The starting design is a 69-residue minibinder with two helices, both lying against a largely helical surface of its target, a ribbon-helix-helix domain-containing protein from Pseudomonadota.

Target: MCQIFASTDPELFAPVTRSVRIAGVVTSVRLEAMFWSRLDEIAASQQMPTGRFLSVLYDEVVELRGEIGNFASLLRVICCRHAETSAAAAGRRMLDSSAA

Starting design: SISLESKKYFAKQFLVFKKLYFIAEESFKEYREENKDGDDSEEEEELFEELEEIFENLTKKFEEVMLSN

Modelled complex:
């Protein structure tokens, strides 16, 4: 089996619930700690607190799509997209520099 | 060519992504099982397809970086 999971700090997988104001209602959001860390990074890059970032994100998605069926699922995808973009940018810079 | 130190850094970032992907994939499987006849199954499937695309794209980039000289 993959050694990646054997060497991973299990606290990263621990579910964490935060109370967040979503669409004007204080809502409990349950995500694994690793996703909260990523969301905190994303929100910081937008120069706002994580709770506000989630509220703004929720409102924007509802405006475009009408309703969100599973906000936690959406947040996990956003975290993975952010990680992909960061890694892809690093990889592209590494490949570009190899031409020298 | 990409230095060994740069390859190590990129591999650590890819490892983080694989952990995120694994957690997200398991959560989608659990949600599907609980909601296999639910009203939002189309939205959930679209999100899962996006997650798979993200994983494929990053895996390709990882291979490009690790195989370059």
């Amino acid at each position: 089996m993959c050694q990646i999971f054997a060497s991973t700090d299990p606290e990263l997988f621990a579910p964490v619930t935060r109370s967040v104001r979503i669409a004007g209602v204080v809502t409990s959001v349950r995500l694994e700690a690793m996703f909260w860390s990523r969301l905190d990074e994303i929100a910081a890059s937008q120069q706002m607190p994580t709770g506000r970032f989630l509220s703004v994100l929720y409102d924007e998605v509802v405006e475009l799509r009408g309703e969100i069926g599973n906000f936690a699922s959406l947040l996990r995808v956003i975290c993975c997209r952010h990680a992909e973009t960061s890694a892809a940018a690093a990889g592209r810079r590494m490949l570009d520099s190899s031409a020298a | 060519s990409i230095s060994l130190e740069s390859k190590k850094y990129f591999a650590k970032q890819f490892l983080v992504f694989k952990k995120l992907y694994f957690i997200a994939e398991e959560s989608f499987k659990e949600y599907r099982e609980e909601n296999k006849d639910g009203d939002d199954s189309e939205e959930e499937e679209e999100l899962f397809e996006e997650l798979e695309e993200i994983f494929e794209n990053l895996t390709k980039k990882f291979e490009e970086v690790m195989l370059s000289n």

The binder's first helix runs past target Met94, Cys80, Ile4, Met34 and Phe35 to Arg76. Its second returns along the target helix that carries Ser73, Val77, Arg81 and Glu84. All structures here are predicted, and the binding outcomes are computed from them, with nothing measured. Each round mutates one binder residue in the baseline, the best design so far.

Round 1 is Leu58→Gln, in the second helix, where the leucine rests against target Glu84 and Ala87. The predicted change in binding is essentially nil. Glutamine keeps the contact with Glu84 and gives up Ala87, so this site seems able to accept a neutral polar side chain of similar size. The starting design remains the baseline.

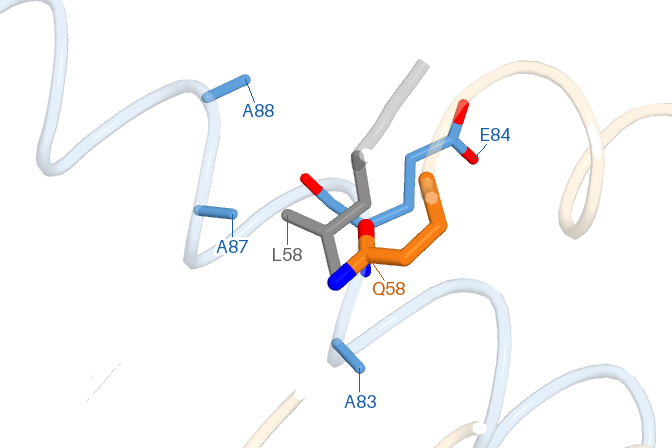
Leu58→Gln near target Ala83, Glu84, Ala87 and Ala88, with the old side chain in gray, the new one in orange and target residues in blue. Only one of the repeated predictions is pictured each time, with dashes for its possible hydrogen bonds; only those that persist from model to model count as bonds in the text.

Round 2 is Leu47→Glu. This second-helix leucine sits against target Ser73, Leu74 and Val77. According to the prediction, the variant binds worse than the baseline. It has no reliable placement on the target, so its contacts cannot be read. A carboxylate would probably pay heavily to shed water against such a nonpolar patch. Leucine stays.

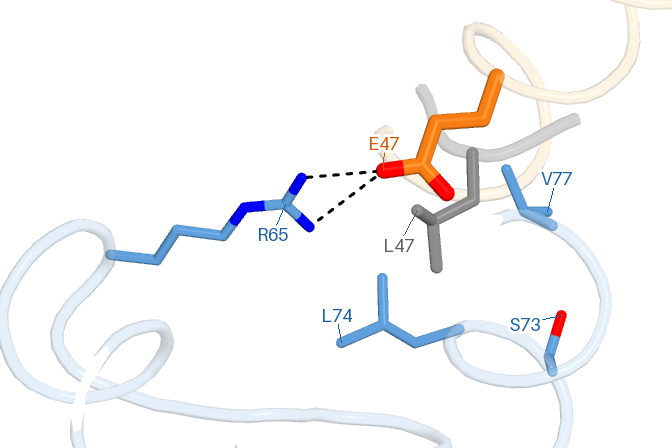
Leu47→Glu with target Arg65, Ser73, Leu74 and Val77.

Round 3 is Leu20→Phe, at a first-helix position touching target Met34 and Phe35. The computed consequence for complex formation is no real difference. The ring keeps both partners and reaches target Arg38 and Cys79, while binder Gln13, Phe17 and Leu58 pick up target Ala87, Glu84 and Ala88, respectively. There appears to be room for a larger hydrophobe, but the added contacts bring no clear benefit, and the mutation is not kept.

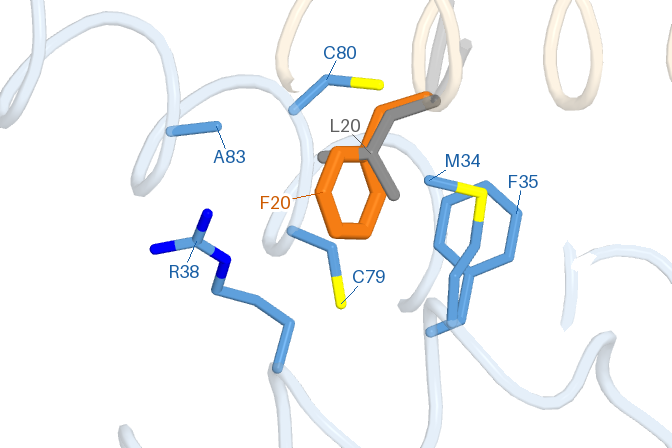
Leu20→Phe among target Met34, Phe35, Arg38, Cys79, Cys80 and Ala83.

Round 4 is Glu44→Lys, replacing a second-helix residue that hydrogen-bonds to target Ser73. For this mutation, the predicted change in binding is a decrease. The model cannot settle on a bound arrangement. Lysine removes a hydrogen-bond acceptor and reverses the charge, and it may be unwelcome near a target surface that includes Arg65 and Arg76. Glutamate stays.

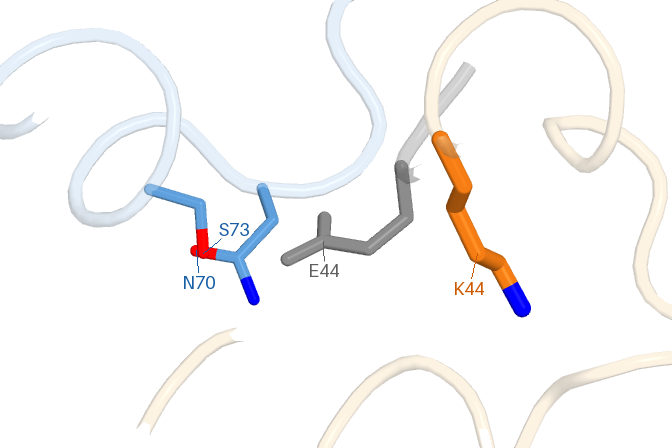
Glu44→Lys beside target Asn70 and Ser73.

Round 5 is Leu58→Pro, again at the leucine facing target Glu84 and Ala87. The variant is predicted to bind far worse than the baseline, and no trustworthy pose emerges. Since glutamine is tolerated here, the likely trouble is the backbone: proline lacks the amide hydrogen a helix needs and could kink the second helix. The mutation is discarded.

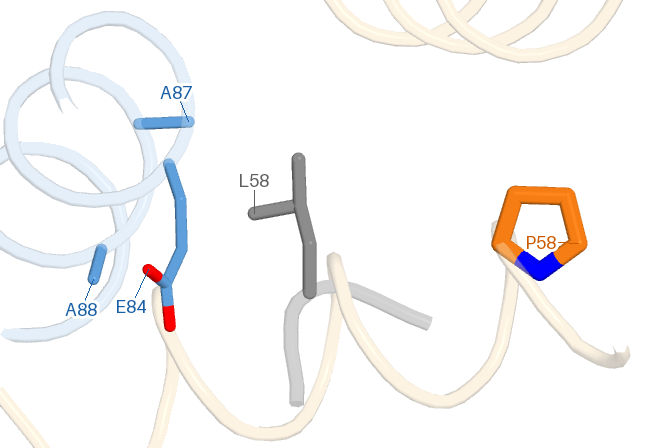
Leu58→Pro, laid onto the earlier design's pose, with target Glu84, Ala87 and Ala88.

Round 6 is Glu44→Ser, returning to the hydrogen-bond partner of target Ser73. In the model, complex formation is about as favorable as before. Serine makes no consistent contact with the target, so the hydrogen bond looks dispensable. That suggests lysine's penalty comes from its positive charge or its length. The baseline is unchanged.

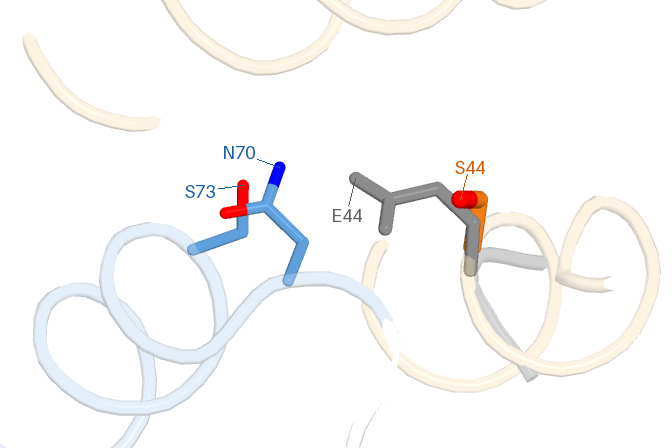
Glu44→Ser beside target Asn70 and Ser73.

Round 7 is Ile54→Met, in the second helix, where isoleucine packs against target Cys80, Arg81 and Glu84. The predicted change in binding is an increase. Methionine has the same partners, but its flexible, unbranched chain may fit better between the cysteine and the aliphatic stems of the charged residues. Binder Tyr9, Gln13 and Phe17 also gain contacts with target Ala90, Ala87 and Glu84, respectively, while binder Ile2 leaves target Leu95, which hints at a small reseating of the first helix. This variant becomes the baseline.

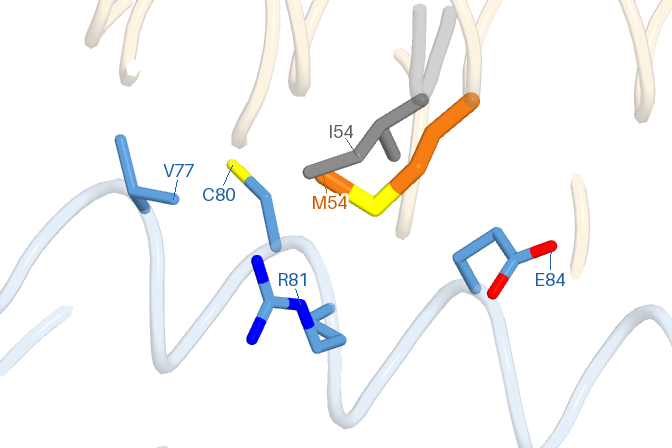
Ile54→Met with target Val77, Cys80, Arg81 and Glu84.

Round 8 is Phe17→Leu. In the current baseline, this first-helix ring lies on target Cys80, Ala83 and Glu84. According to the prediction, the variant binds far worse, and its position on the target becomes uncertain. Leucine is also hydrophobic, so the site probably depends on the reach and broad, flat face of the ring to cover the small target side chains. Phenylalanine stays.

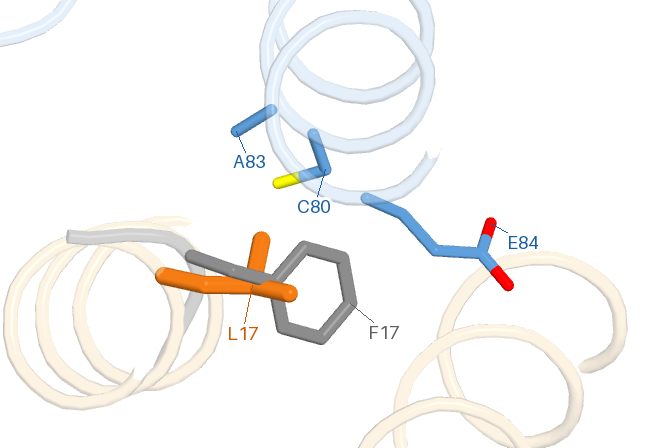
Phe17→Leu against target Cys80, Ala83 and Glu84.

Round 9 is Phe22→Met, at a first-helix ring touching target Met1 and Phe5. The computed effect on complex formation is negligible. Methionine holds no lasting target contact; elsewhere, binder Leu51 gains target Val77 and binder Tyr9 loses target Met94. This ring, by the target's N-terminus, seems to contribute little. The mutation is not adopted.

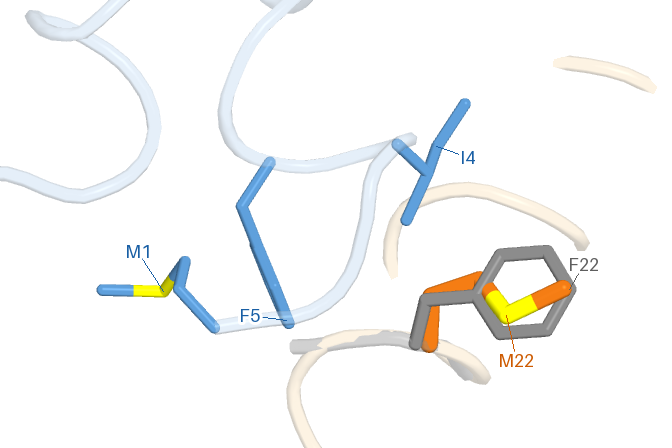
Phe22→Met near target Met1, Ile4 and Phe5.

Round 10 is Ser27→Asn, in the first helix. In the baseline, the serine hydrogen-bonds to target Glu32 and leans on target Arg76. For this mutation, predicted binding increases. Asparagine keeps those interactions and also hydrogen-bonds to Arg76. Its amide has both a donor and an acceptor, which plausibly lets it bridge the acid and the base together. Asn27 joins Met54 in the baseline.

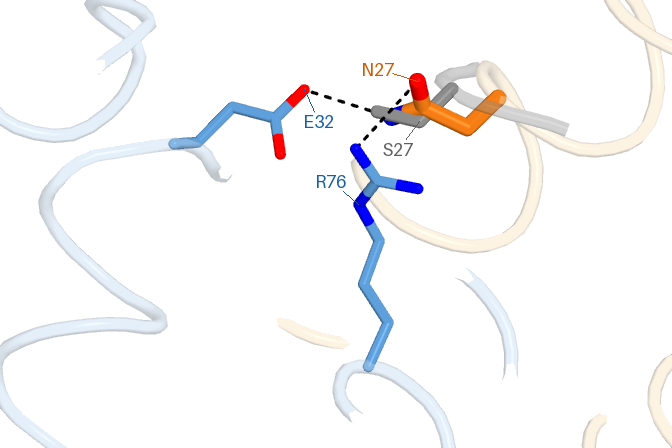
Ser27→Asn with target Glu32 and Arg76.

Round 11 is Leu58→Glu, where the leucine now touches target Glu84, Ala87 and Ala88. The variant is predicted to bind worse than the baseline. Glutamate loses the alanines and brings its negative charge close to Glu84. Farther along, binder Glu64 leaves target Leu95, and binder Lys61 moves away from the like-charged target Arg92. Glutamine has nearly the same shape and was tolerated in the starting design, so repulsion from Glu84 is the likely cause. Leucine stays.

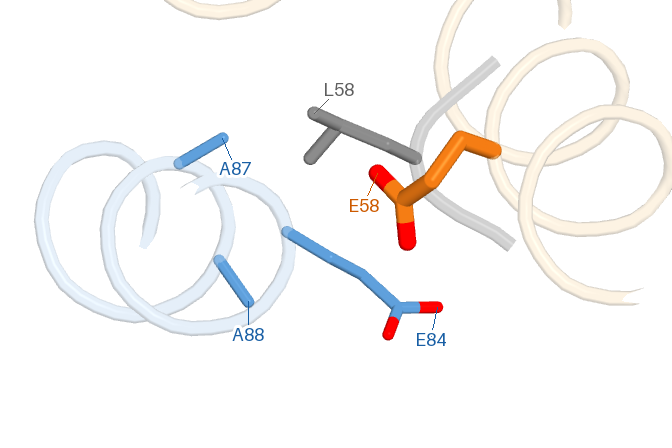
Leu58→Glu with target Glu84, Ala87 and Ala88.

Round 12 is Glu43→Ala. This second-helix glutamate reaches a target loop, touching Ile68 and hydrogen-bonding to the backbone of Gly69. The modelled consequence for complex formation is a loss. Alanine only grazes target Arg65. The hydrogen bonds from binder Asn27 to target Arg76 and from binder Glu44 to target Ser73 disappear, as does the packing of binder Leu47 on that serine. Binder Phe48 gains target Val77, and binder Lys7 and Val65 gain target Met94, apparently without making up the deficit. The glutamate may help position this end of the binder, and it stays.

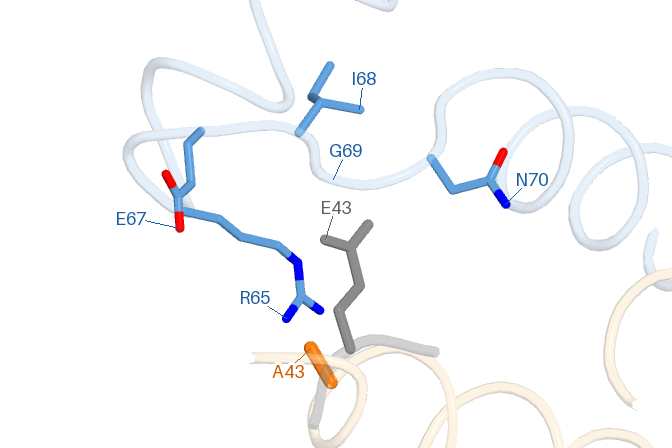
Glu43→Ala near target Arg65, Glu67, Ile68, Gly69 and Asn70.

Round 13 is Phe10→Tyr, early in the first helix, where the ring covers target Ala87, Gly91 and Met94. The predicted change in binding is an increase. Tyrosine keeps Gly91 and Met94 and trades Ala87 for Ala90. Binder Lys7, Gln13 and Phe22 gain target Met94, Ala90 and Ile4, respectively. Binder Glu64 leaves target Leu95, and binder Lys61 parts from target Arg92. The hydroxyl shows no hydrogen bond to the target, so the benefit may come from a better seating of the ring and its helix. Tyr10 is carried forward with Asn27 and Met54.

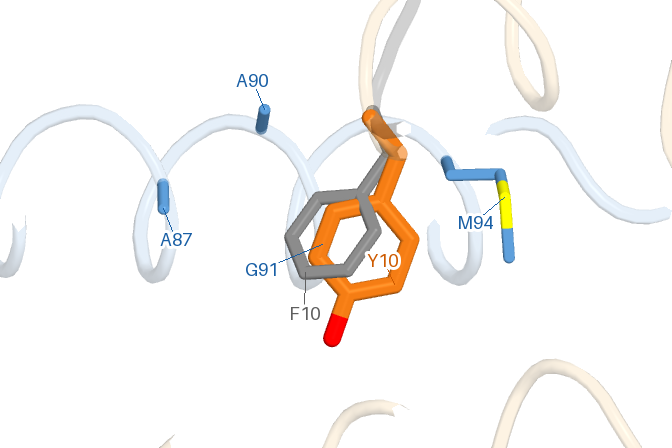
Phe10→Tyr over target Ala87, Ala90, Gly91 and Met94.

Round 14 is Tyr9→Asp, at the neighboring residue, which rests on target Ala90. According to the prediction, the variant binds about as well as the baseline. Aspartate exchanges that packing for a salt bridge with target Arg93. The two interactions may be of similar modest value, as exposed ion pairs compete with water. Tyr9 is retained.

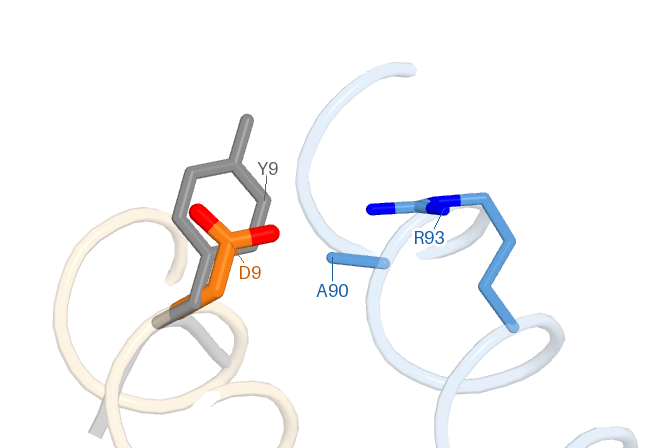
Tyr9→Asp with target Ala90 and Arg93.

Round 15 is Lys19→Asn. This first-helix lysine lies along target Ile4, Thr8 and Met34 and hydrogen-bonds to Thr8. The computed consequence for complex formation is no appreciable difference. Asparagine touches target Phe5 and Met34 and loses the hydrogen bond, while binder Phe22 slips off target Ile4. Neither the charge nor the bond to Thr8 seems essential. The baseline holds.

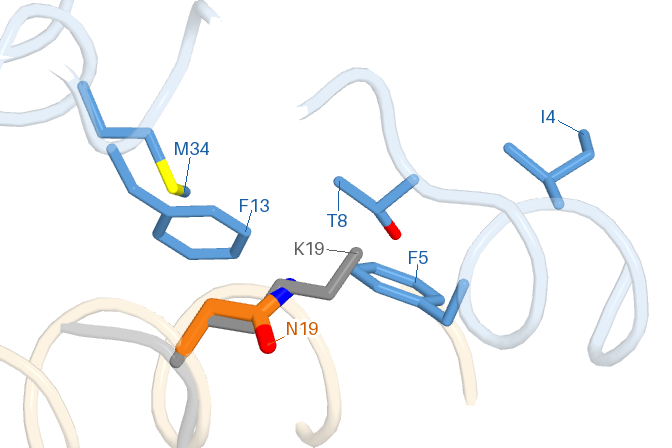
Lys19→Asn among target Ile4, Phe5, Thr8, Phe13 and Met34.

Round 16 is Lys19→Gln, at the same lysine beside target Ile4, Thr8 and Met34. Predicted binding shows little change. Glutamine preserves the hydrogen bond to Thr8 and the contact with Met34, yet fares like asparagine. The position appears to accept various polar side chains, with Met34 their common partner. Lysine is retained.

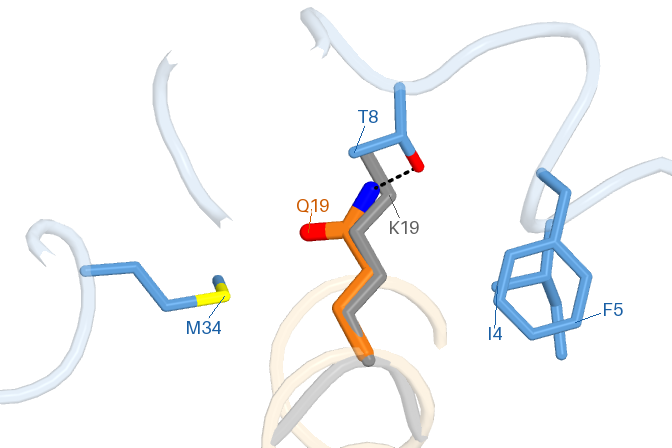
Lys19→Gln with target Ile4, Phe5, Thr8 and Met34.

Round 17 is Ala24→Lys, where a first-helix methyl group sits against target Arg76. The variant is predicted to bind far worse than the baseline, and it finds no dependable pose. Lysine would put a long, positive side chain next to the arginine, so crowding and repulsion are both plausible, and this mutation cannot separate them. Alanine stays.

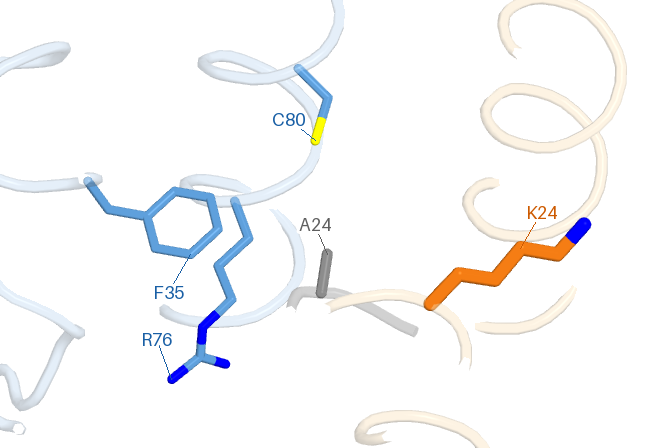
Ala24→Lys, laid onto the earlier design's pose, with target Phe35, Arg76 and Cys80.

Round 18 is Asn27→Gly, at the residue that hydrogen-bonds to target Glu32 and Arg76 and packs against the latter. The modelled consequence for complex formation is a large loss. Glycine makes only a faint contact with Arg76, the hydrogen bonds are gone, and binder Lys7 loses target Met94. The order of asparagine, then serine, then glycine fits a site that rewards polar bridging, though glycine may also loosen the helix. Asparagine stays.

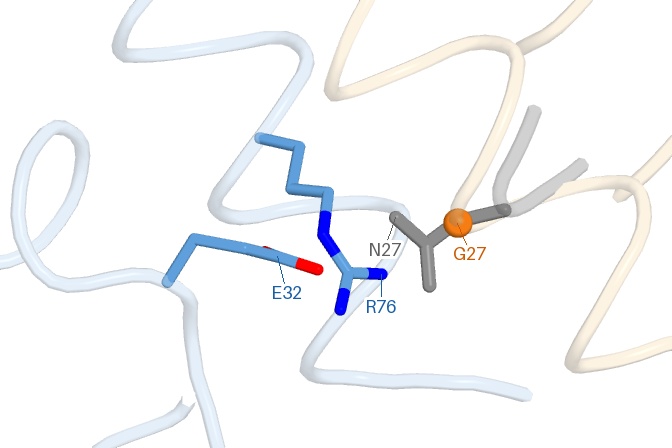
Asn27→Gly with target Glu32 and Arg76.

The best design overall is Phe10→Tyr/Ser27→Asn/Ile54→Met. It is predicted to bind far better than the starting design, and its interface is modelled with confidence.

Final design: SISLESKKYYAKQFLVFKKLYFIAEENFKEYREENKDGDDSEEEEELFEELEEMFENLTKKFEEVMLSN

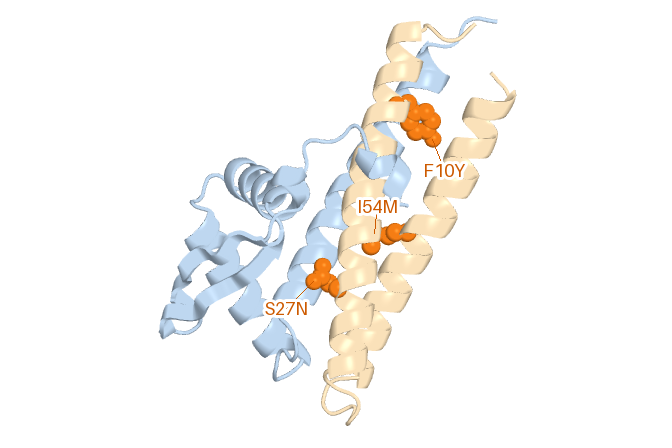
The final complex, with the target in pale blue, the binder in pale orange and the side chains that differ from the start as orange spheres.

Against this target, the predictions favor close nonpolar packing along the helix from Ser73 to Met94. On the binder, that means leucine at 47 against target Leu74 and Val77, methionine over isoleucine at 54, and an aromatic ring at 17, with these last two both on target Cys80 and Glu84. At 10, tyrosine is preferred to phenylalanine over target Gly91 and Met94. The favored polar anchor is asparagine at 27, bridging target Glu32 and Arg76, with a small alanine nearby at 24. Glutamate at 43 is favored over alanine, although its loop contact is not evident in the final model. Binder positions 9, 19, 20 and 22 tolerate the replacements tried, as do 44 with serine and 58 with glutamine.

The predictions disfavor an acid at binder position 47 or 58, lysine at 24 or 44, a smaller aliphatic side chain at 17, proline at 58 and glycine at 27. Added contacts alone do not ensure better predicted binding; what the models reward are modest changes of shape and hydrogen bonding at positions already seated on the target.